# Editing a minibinder against a Parcubacteria phosphoribosyltransferase domain

The target is a phosphoribosyltransferase domain-containing protein from the Parcubacteria group. Its site combines helices rich in aromatic residues with loops that carry several charged ones.

Target sequence: MNEIVHTPNGTVEIYSWKEFQSDMYEKMLPALESIHAIQPFTSVWGPPRGGLFAAGIISYWFDIALYIHPKTNEESMLVVDDIADTGKTLSRFLPLEKRRYTIATLFYHRQSSVVPTIWLREKTTDWIKFPWERKMTPD

Starting binder, 79 residues: SDPMKELFKKILIRLVKSSDGSKAAYDAIKTLMKSFIIFAEDNGLSSEEVEEVFTADPELEAYYKAIKRDDPDFSIDFN

In silico complex, binder last:
């Protein structure tokens, strides 16, 4: 259960390290196992910070390569991030001619220009404070 | 043993092993170390426990020493 904090600038949903671990092991990994069994991932990449933590867990679980940079034209590379909010970061994985990347996120904001293949939670209008962030909101 | 501490250690080691020695690899490792420091502060880990994680592997330790030397803002306050 996520803690909600009320601030002068609105409400903030606190996403803890405990919730991250639970979401990854109880929801994300089982969902990815179904895909991996049929079309195995050979690698995983996620943008820092949250994408990198999720990618690390996935890399260990499936014993697949953890990439620091995304690879062009590697169809079996899993892309993972903490949130699909605007879709800007993830849009470069929507190639003009092929849609080969599996994209997984913890959160999905319906206004995002990128629809992930897998998303665990829907973002509302509340700001999400991830556990790898010091500030309640970005600068 | 804290499960998140062990998870951080495993991720850091795997990231280092996949490293090509580039600036991007250095920056990614530094970013993850900074995130672990936030975790440690939030959860009351000691400076000894943080340093144990960052020195758990010789290659990881080499990155830790280089980052600590290069970045004056990279500090573990372990009073």
């Amino acid at each position: 259960m996520n803690e909600i904090v009320h601030t002068p600038n609105g409400t903030v949903e606190i996403y803890s390290w405990k919730e991250f671990q639970s979401d990854m092991y109880e929801k994300m990994l089982p969902a990815l196992e179904s895909i991996h069994a049929i079309q195995p991932f050979t690698s995983v990449w996620g943008p820092p910070r949250g994408g990198l933590f999720a990618a690390g867990i996935i890399s260990y679980w499936f014993d697949i390569a953890l990439y620091i940079h995304p690879k062009t034209n590697e169809e079996s590379m899993l892309v993972v991030d903490d949130i699909a909010d605007t879709g800007k970061t993830l849009s470069r994985f929507l190639p003009l001619e092929k849609r080969r990347y599996t994209i997984a996120t913890l959160f999905y904001h319906r206004q995002s220009s990128v629809v992930p293949t897998i998303w665990l939670r829907e973002k509302t209008t509340d700001w999400i404070k991830f556990p790898w962030e010091r500030k309640m909101t970005p600068d | 043993s804290d499960p998140m501490k062990e998870l951080f250690k495993k991720i850091l080691i795997r990231l280092v092993k996949s490293s090509d020695g580039s600036k991007a690899a250095y920056d990614a490792i530094k970013t993850l170390m900074k995130s672990f420091i936030i975790f440690a502060e939030d959860n009351g880990l000691s400076s000894e426990e943080v340093e144990e994680v960052f020195t758990a592997d010789p290659e990881l330790e080499a990155y830790y020493k280089a980052i600590k030397r290069d970045d004056p803002d990279f500090s573990i306050d372990f009073n």

The binder's first helix runs from target Trp17 and Gln21, past Phe53 and Tyr60, to Leu66. Its second helix meets target Arg49, Phe53 and Arg134. Nothing here is measured in a lab: structures and outcomes alike are computed. Each step edits the baseline, meaning the best design so far.

## Step 1: p.Leu7Ala

Binder Leu7, in helix 1, rests against target Ile57. Predicted affinity improves greatly over the baseline, and the edit is kept. Ala7 only grazes target Tyr25, and binder Ser18 loses its hydrogen bond to the backbone of target Leu66. A smaller side chain may let the helix settle more comfortably.

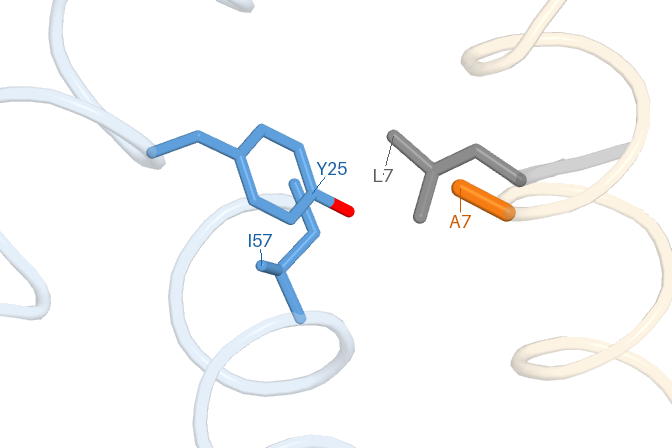
The p.Leu7Ala edit beside target Tyr25 and Ile57, with the old side chain gray, the new one orange and target residues blue. The close-ups each come from a single predicted structure, whose polar contacts are dashed; the text counts only contacts that most of the models share.

## Step 2: p.Met4Gly and p.Lys10Asp

Binder Met4 lies against target Trp17, Phe20 and Gln21, while binder Lys10 hydrogen-bonds to target Tyr60. The variant is predicted to bind far less strongly than the baseline and is dropped. It cannot be placed reliably. Glycine removes packing surface and aspartate reverses a charge, so either could be responsible.

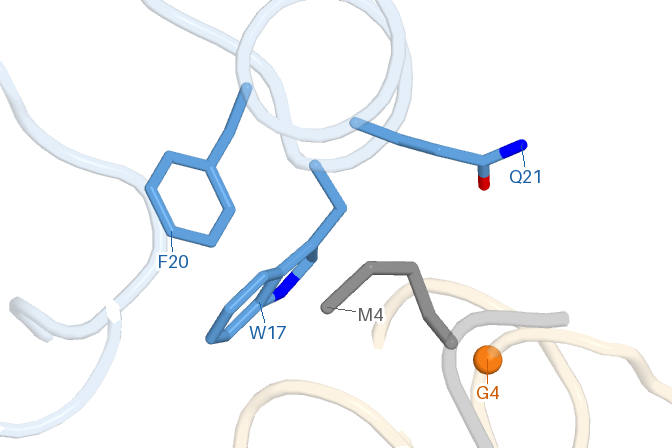
The p.Met4Gly edit, overlaid on the baseline pose, with target Trp17, Phe20 and Gln21.

## Step 3: p.Ala24Gly and p.Leu32Ile

In binder helix 2, Ala24 touches target His69 and Leu32 touches target Phe53. The pair is a predicted regression, so the baseline stands. Gly24 barely reaches the target, Ile32 meets target Leu52 and Phe53, and binder Arg14 loses its hydrogen bonds to target Ser59. Both new residues favor helices less, which may contribute.

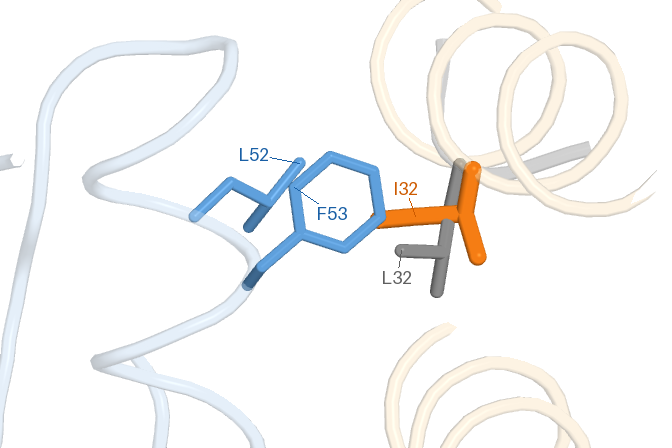
The p.Leu32Ile edit with target Leu52 and Phe53.

## Step 4: p.Leu32Arg

Binder Leu32, against target Phe53, now changes alone. Predicted binding is much lower, and leucine stays. No dependable pose emerges, plausibly because a charged side chain is costly to bury on this hydrophobic patch.

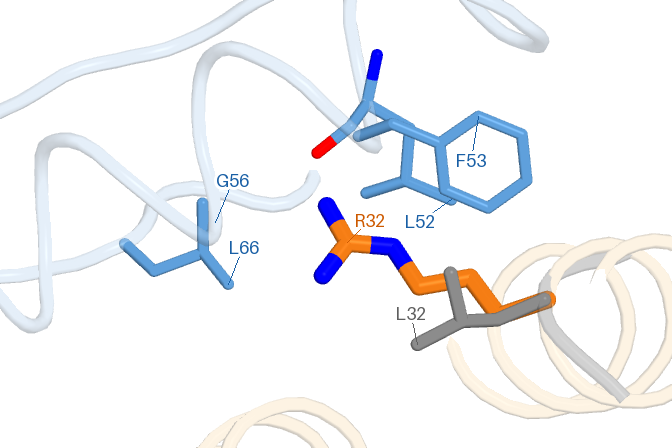
The p.Leu32Arg edit, overlaid on the baseline pose, with target Leu52, Phe53, Gly56 and Leu66.

## Step 5: p.Pro3His and p.Phe39Leu

Binder Pro3 contacts target Gln21, and binder Phe39 leans on target Trp17. Computed affinity diminishes sharply, and neither edit is kept. The binder's placement becomes uncertain. Losing an aromatic partner for the tryptophan is one possible cause, but the histidine cannot be excluded.

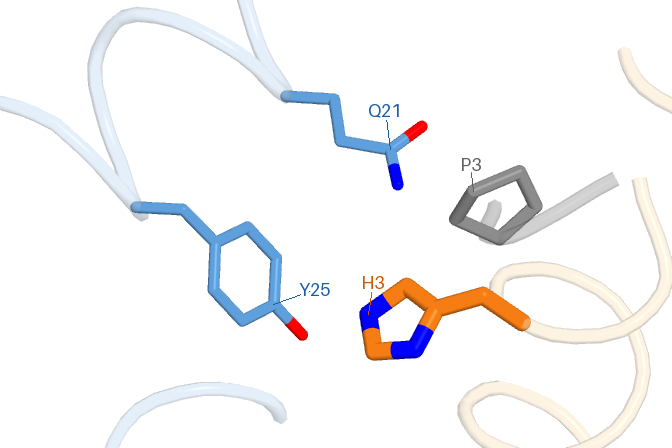
The p.Pro3His edit with target Gln21 and Tyr25.

## Step 6: p.Ile11Tyr and p.Asn43Ser

Binder Ile11 sits over target Gly56 and Ile57, while binder Asn43 brushes target Trp17. The variant is expected to bind much less strongly and is discarded. It has no trustworthy pose. Tyrosine may be too large for the shallow space over the glycine, though its effect is not isolated.

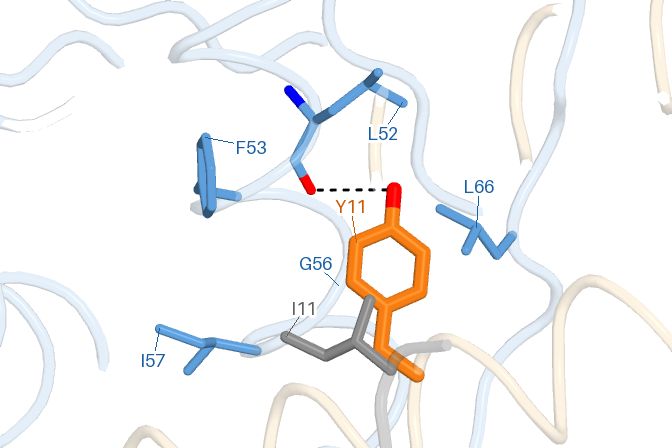
The p.Ile11Tyr edit with target Phe53, Gly56 and Ile57.

## Step 7: p.Ala7Phe and p.Phe39Ile

Binder Ala7 grazes target Tyr25, and binder Phe39 contacts target Trp17. The prediction is a large regression, leaving the baseline in place. Phe7 reaches target Trp17 and Ile57, and Ile39 adds target Phe53, Pro131 and Trp132. However, binder Met4 leaves target Phe20 and Gln21, and binder Ile11 leaves target Ile57. The new contacts may come at the expense of helix 1's fit.

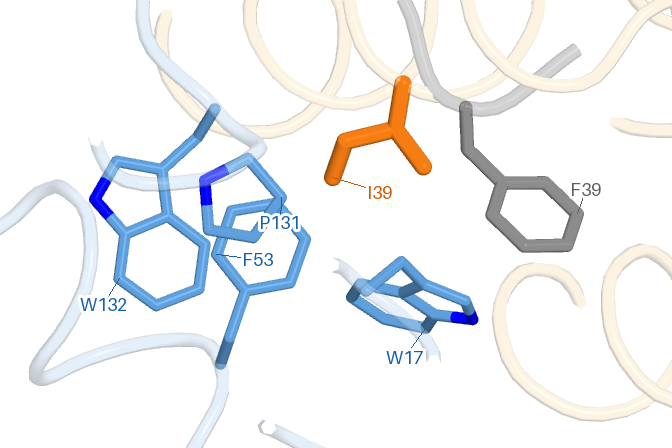
The p.Phe39Ile edit with target Trp17, Phe53, Pro131 and Trp132.

## Step 8: p.Lys10Phe

Binder Lys10 lies along target Tyr60 and hydrogen-bonds to it. Modelled binding is far lower, so lysine stays. Phe10 still touches the tyrosine but cannot make that bond, and binder Ala24 loses target His69. This position appears to prefer a flexible, polar-tipped side chain to a rigid ring.

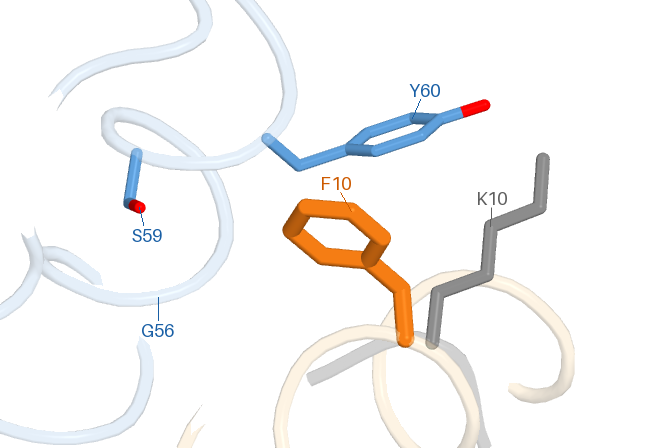
The p.Lys10Phe edit with target Gly56, Ser59 and Tyr60.

## Step 9: p.Glu59Lys and p.Phe78Leu

Binder Glu59, in helix 4, and Phe78, in a loop, make no steady contact with the target. Predicted affinity improves, and both edits join the baseline. The new residues make no lasting contact either, although binder Asp42 now rests on target Trp17. The contacts do not clearly explain the gain.

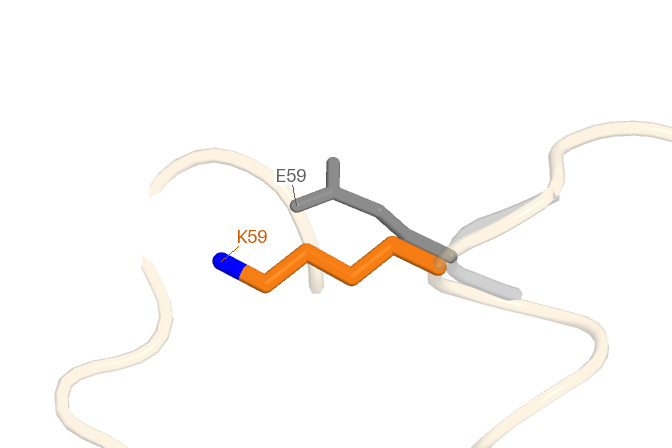
The p.Glu59Lys edit, with no target residue near enough to draw.

## Step 10: p.Pro3Leu and p.Ser35Met

Binder Pro3 now only skims target Gln21, as binder Ser35 does target Trp17 and Trp132. The variant is predicted to bind far more strongly and becomes the baseline. Leu3 lies against target Gln21 and Tyr25, while Met35 reaches target Arg49, Phe53 and Trp132. Flexible methionine may fill space that serine leaves empty, and replacing proline may reseat helix 1. Their shares are not separated.

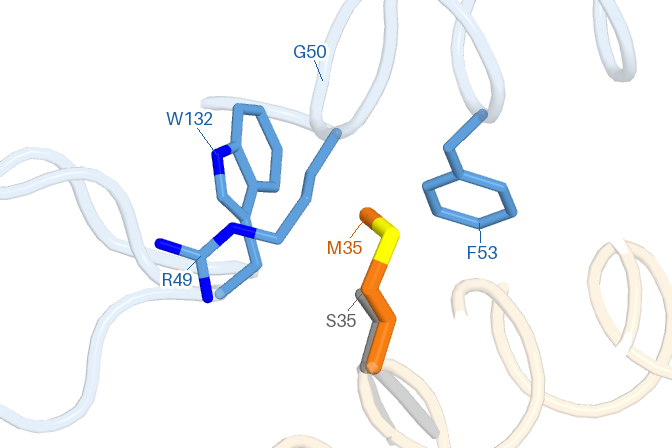
The p.Ser35Met edit with target Arg49, Gly50, Phe53 and Trp132.

## Step 11: p.Lys10Val and p.Asp42Leu

Binder Lys10 touches target Tyr60, and binder Asp42 hydrogen-bonds to target Trp17. This is a computed regression and is not adopted. Val10 keeps the tyrosine contact, but Leu42 only brushes target Trp17 and Pro131. The lost hydrogen bond may matter, as may valine's poorer fit in a helix.

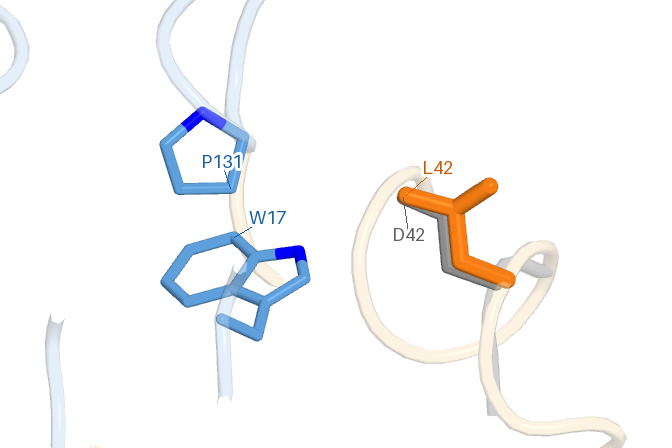
The p.Asp42Leu edit with target Trp17 and Pro131.

## Step 12: p.Lys10Gln and p.Glu52Ala

Binder Lys10 rests on target Tyr60, while binder Glu52, in helix 3, has no regular target partner. Predicted binding is steady, and the baseline is unchanged. Gln10 keeps the tyrosine contact, though binder Arg14 loses its hydrogen bonds to target Ser59. A positive charge at binder position 10 seems dispensable.

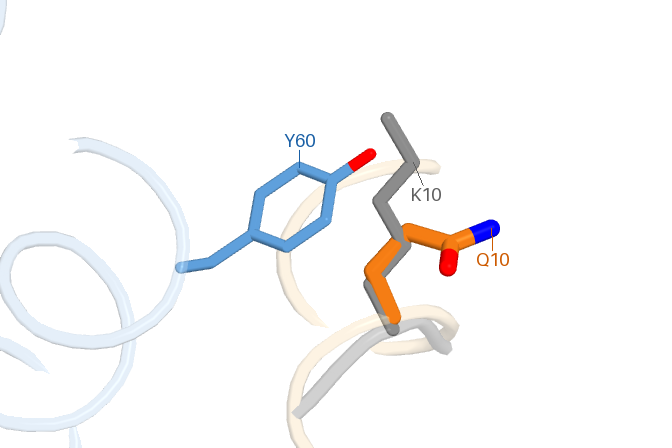
The p.Lys10Gln edit with target Tyr60.

## Step 13: p.Arg14Leu and p.Met35Trp

Binder Arg14 hydrogen-bonds to target Ser59 and forms a salt bridge with target Asp63. Binder Met35 contacts target Arg49, Phe53 and Trp132. Expected affinity diminishes greatly, and both edits are dropped. The pose shifts: Leu14 meets target Leu66 and Ile68, and Trp35 misses target Trp132. Lost polar anchoring, excess bulk or both could be the cause.

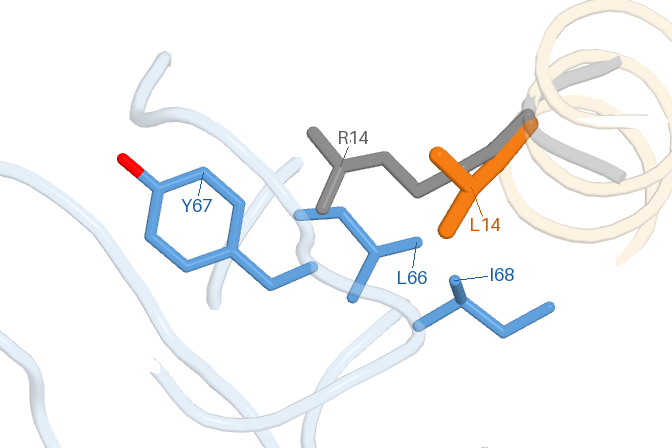
The p.Arg14Leu edit with target Leu66, Tyr67 and Ile68, the old binder overlaid on the new pose.

## Step 14: p.Leu3Tyr and p.Phe8Tyr

Binder Leu3 touches target Gln21 and Tyr25, and binder Phe8 touches target Trp17 and Phe53. The variant is modelled to bind less strongly and is set aside. Both tyrosines keep those partners, but binder Met4 loses target Tyr25. A hydroxyl may be unwelcome in the aromatic cluster, or Tyr3 may crowd its neighbor.

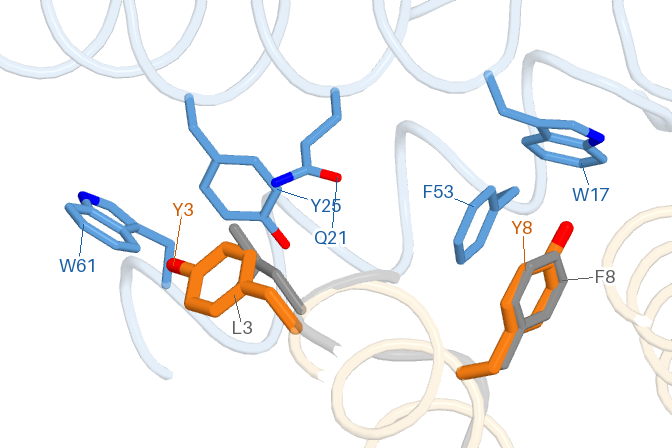
The p.Phe8Tyr and p.Leu3Tyr edits with target Trp17, Gln21, Tyr25 and Phe53.

## Step 15: p.Ile11Gln and p.Phe39Ile

Binder Ile11 covers target Phe53, Gly56 and Ile57, while binder Phe39 meets target Trp17. A large regression is predicted, so the baseline holds. No convincing placement is found. Burying a polar amide and removing an aromatic ring are both plausible costs.

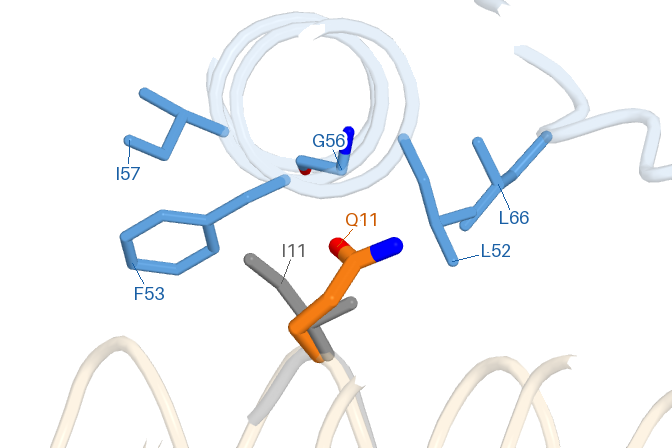
The p.Ile11Gln edit, overlaid on the baseline pose, with target Phe53, Gly56 and Ile57.

## Step 16: p.Ala7Leu and p.Ile11Tyr

Binder Ala7 and Ile11, one helical turn apart, both touch target Phe53. Computed binding is much lower, and the pair is discarded. Leu7 adds target Tyr25, but Tyr11 loses target Ile57, and binder Arg14 loses its salt bridge to target Asp63. The combined bulk probably disturbs how helix 1 sits.

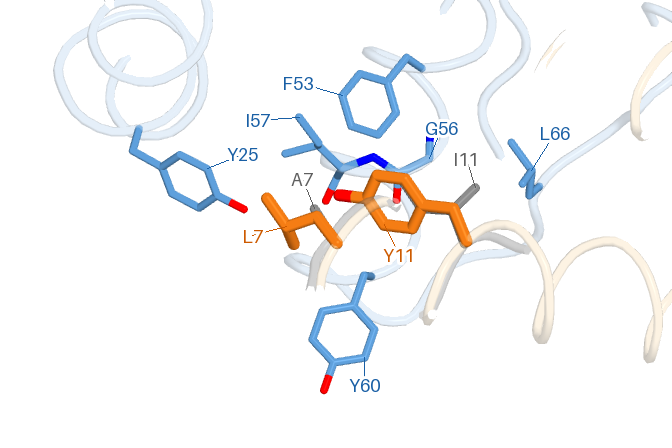
The p.Ile11Tyr and p.Ala7Leu edits with target Tyr25, Phe53, Gly56 and Ile57.

## Step 17: p.Leu3Lys and p.Ile11Val

Binder Leu3 contacts target Gln21 and Tyr25, and binder Ile11 contacts target Phe53, Gly56 and Ile57. Predicted affinity is retained, and the baseline stays. Both new residues keep those partners, and Val11 adds target Tyr60. Valine likely preserves the compact, nonpolar character of isoleucine.

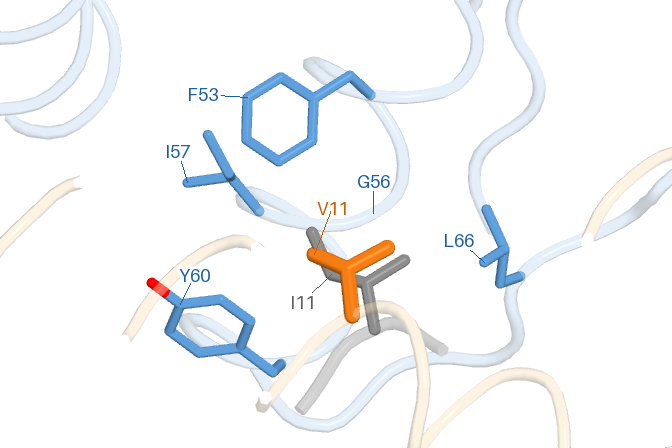
The p.Ile11Val edit with target Phe53, Gly56, Ile57 and Tyr60.

## Step 18: p.Leu3Gln

Binder Leu3, beside target Gln21 and Tyr25, changes alone. The variant is expected to bind about as strongly as the baseline and is not carried forward. Gln3 keeps both contacts and hydrogen-bonds to target Gln21, a bond that may simply replace one with water.

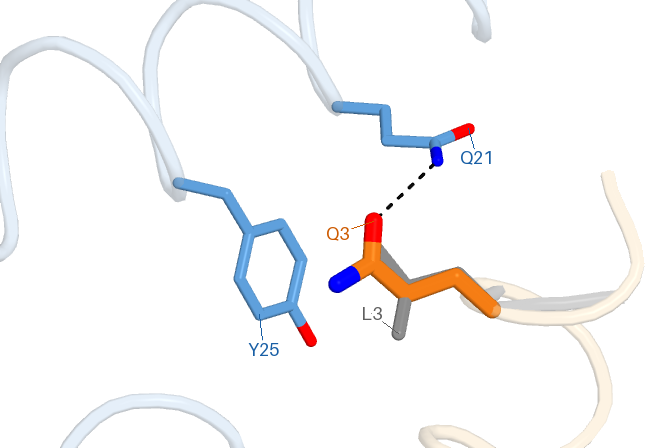
The p.Leu3Gln edit with target Gln21 and Tyr25.

## Step 19: p.Leu3Glu

Binder Leu3 again starts against target Gln21 and Tyr25. The prediction shows essentially no change, and leucine remains. Glu3 hydrogen-bonds to target Gln21 without leucine's packing, suggesting that this packing is not essential.

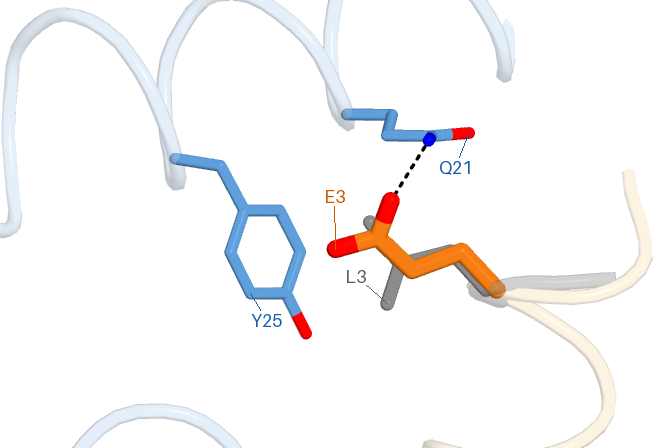
The p.Leu3Glu edit with target Gln21 and Tyr25.

## The resulting design

The best design is the step 10 variant, carrying p.Pro3Leu, p.Leu7Ala, p.Ser35Met, p.Glu59Lys and p.Phe78Leu. It is predicted to bind far better than the start, with a confidently modelled interface.

Final sequence: SDLMKEAFKKILIRLVKSSDGSKAAYDAIKTLMKMFIIFAEDNGLSSEEVEEVFTADPKLEAYYKAIKRDDPDFSIDLN

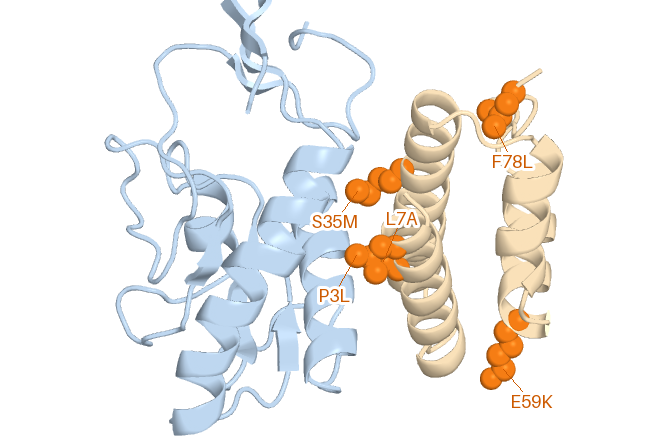
The whole final complex, target pale blue and binder pale orange, with side chains that differ from the start as orange spheres.

## What this target wants from a binder

The predictions favor a closely fitted hydrophobic face over target Trp17, Phe53, Gly56 and Ile57. On binder helix 1, that means Met4, a small Ala7, Phe8, and isoleucine or valine at position 11. On helix 2, it means Leu32, Phe39 and a flexible Met35 reaching target Trp132. Of these positions, only 7 and 32 are tested alone, so the other preferences are less certain.

Around that face, the predictions favor polar binder residues: Arg14 by target Asp63, Asp42 by target Trp17, and lysine or glutamine at position 10 along target Tyr60. Binder position 3 is permissive, accepting leucine, lysine, glutamine or glutamate.

The clearest things to avoid in the binder are arginine at 32, phenylalanine at 10 and bulk at 7. Paired edits also argue against tyrosine or glutamine at 11, glycine in the contact helices, and removing the ring at 39. Extra contacts or hydrogen bonds do not by themselves raise predicted affinity.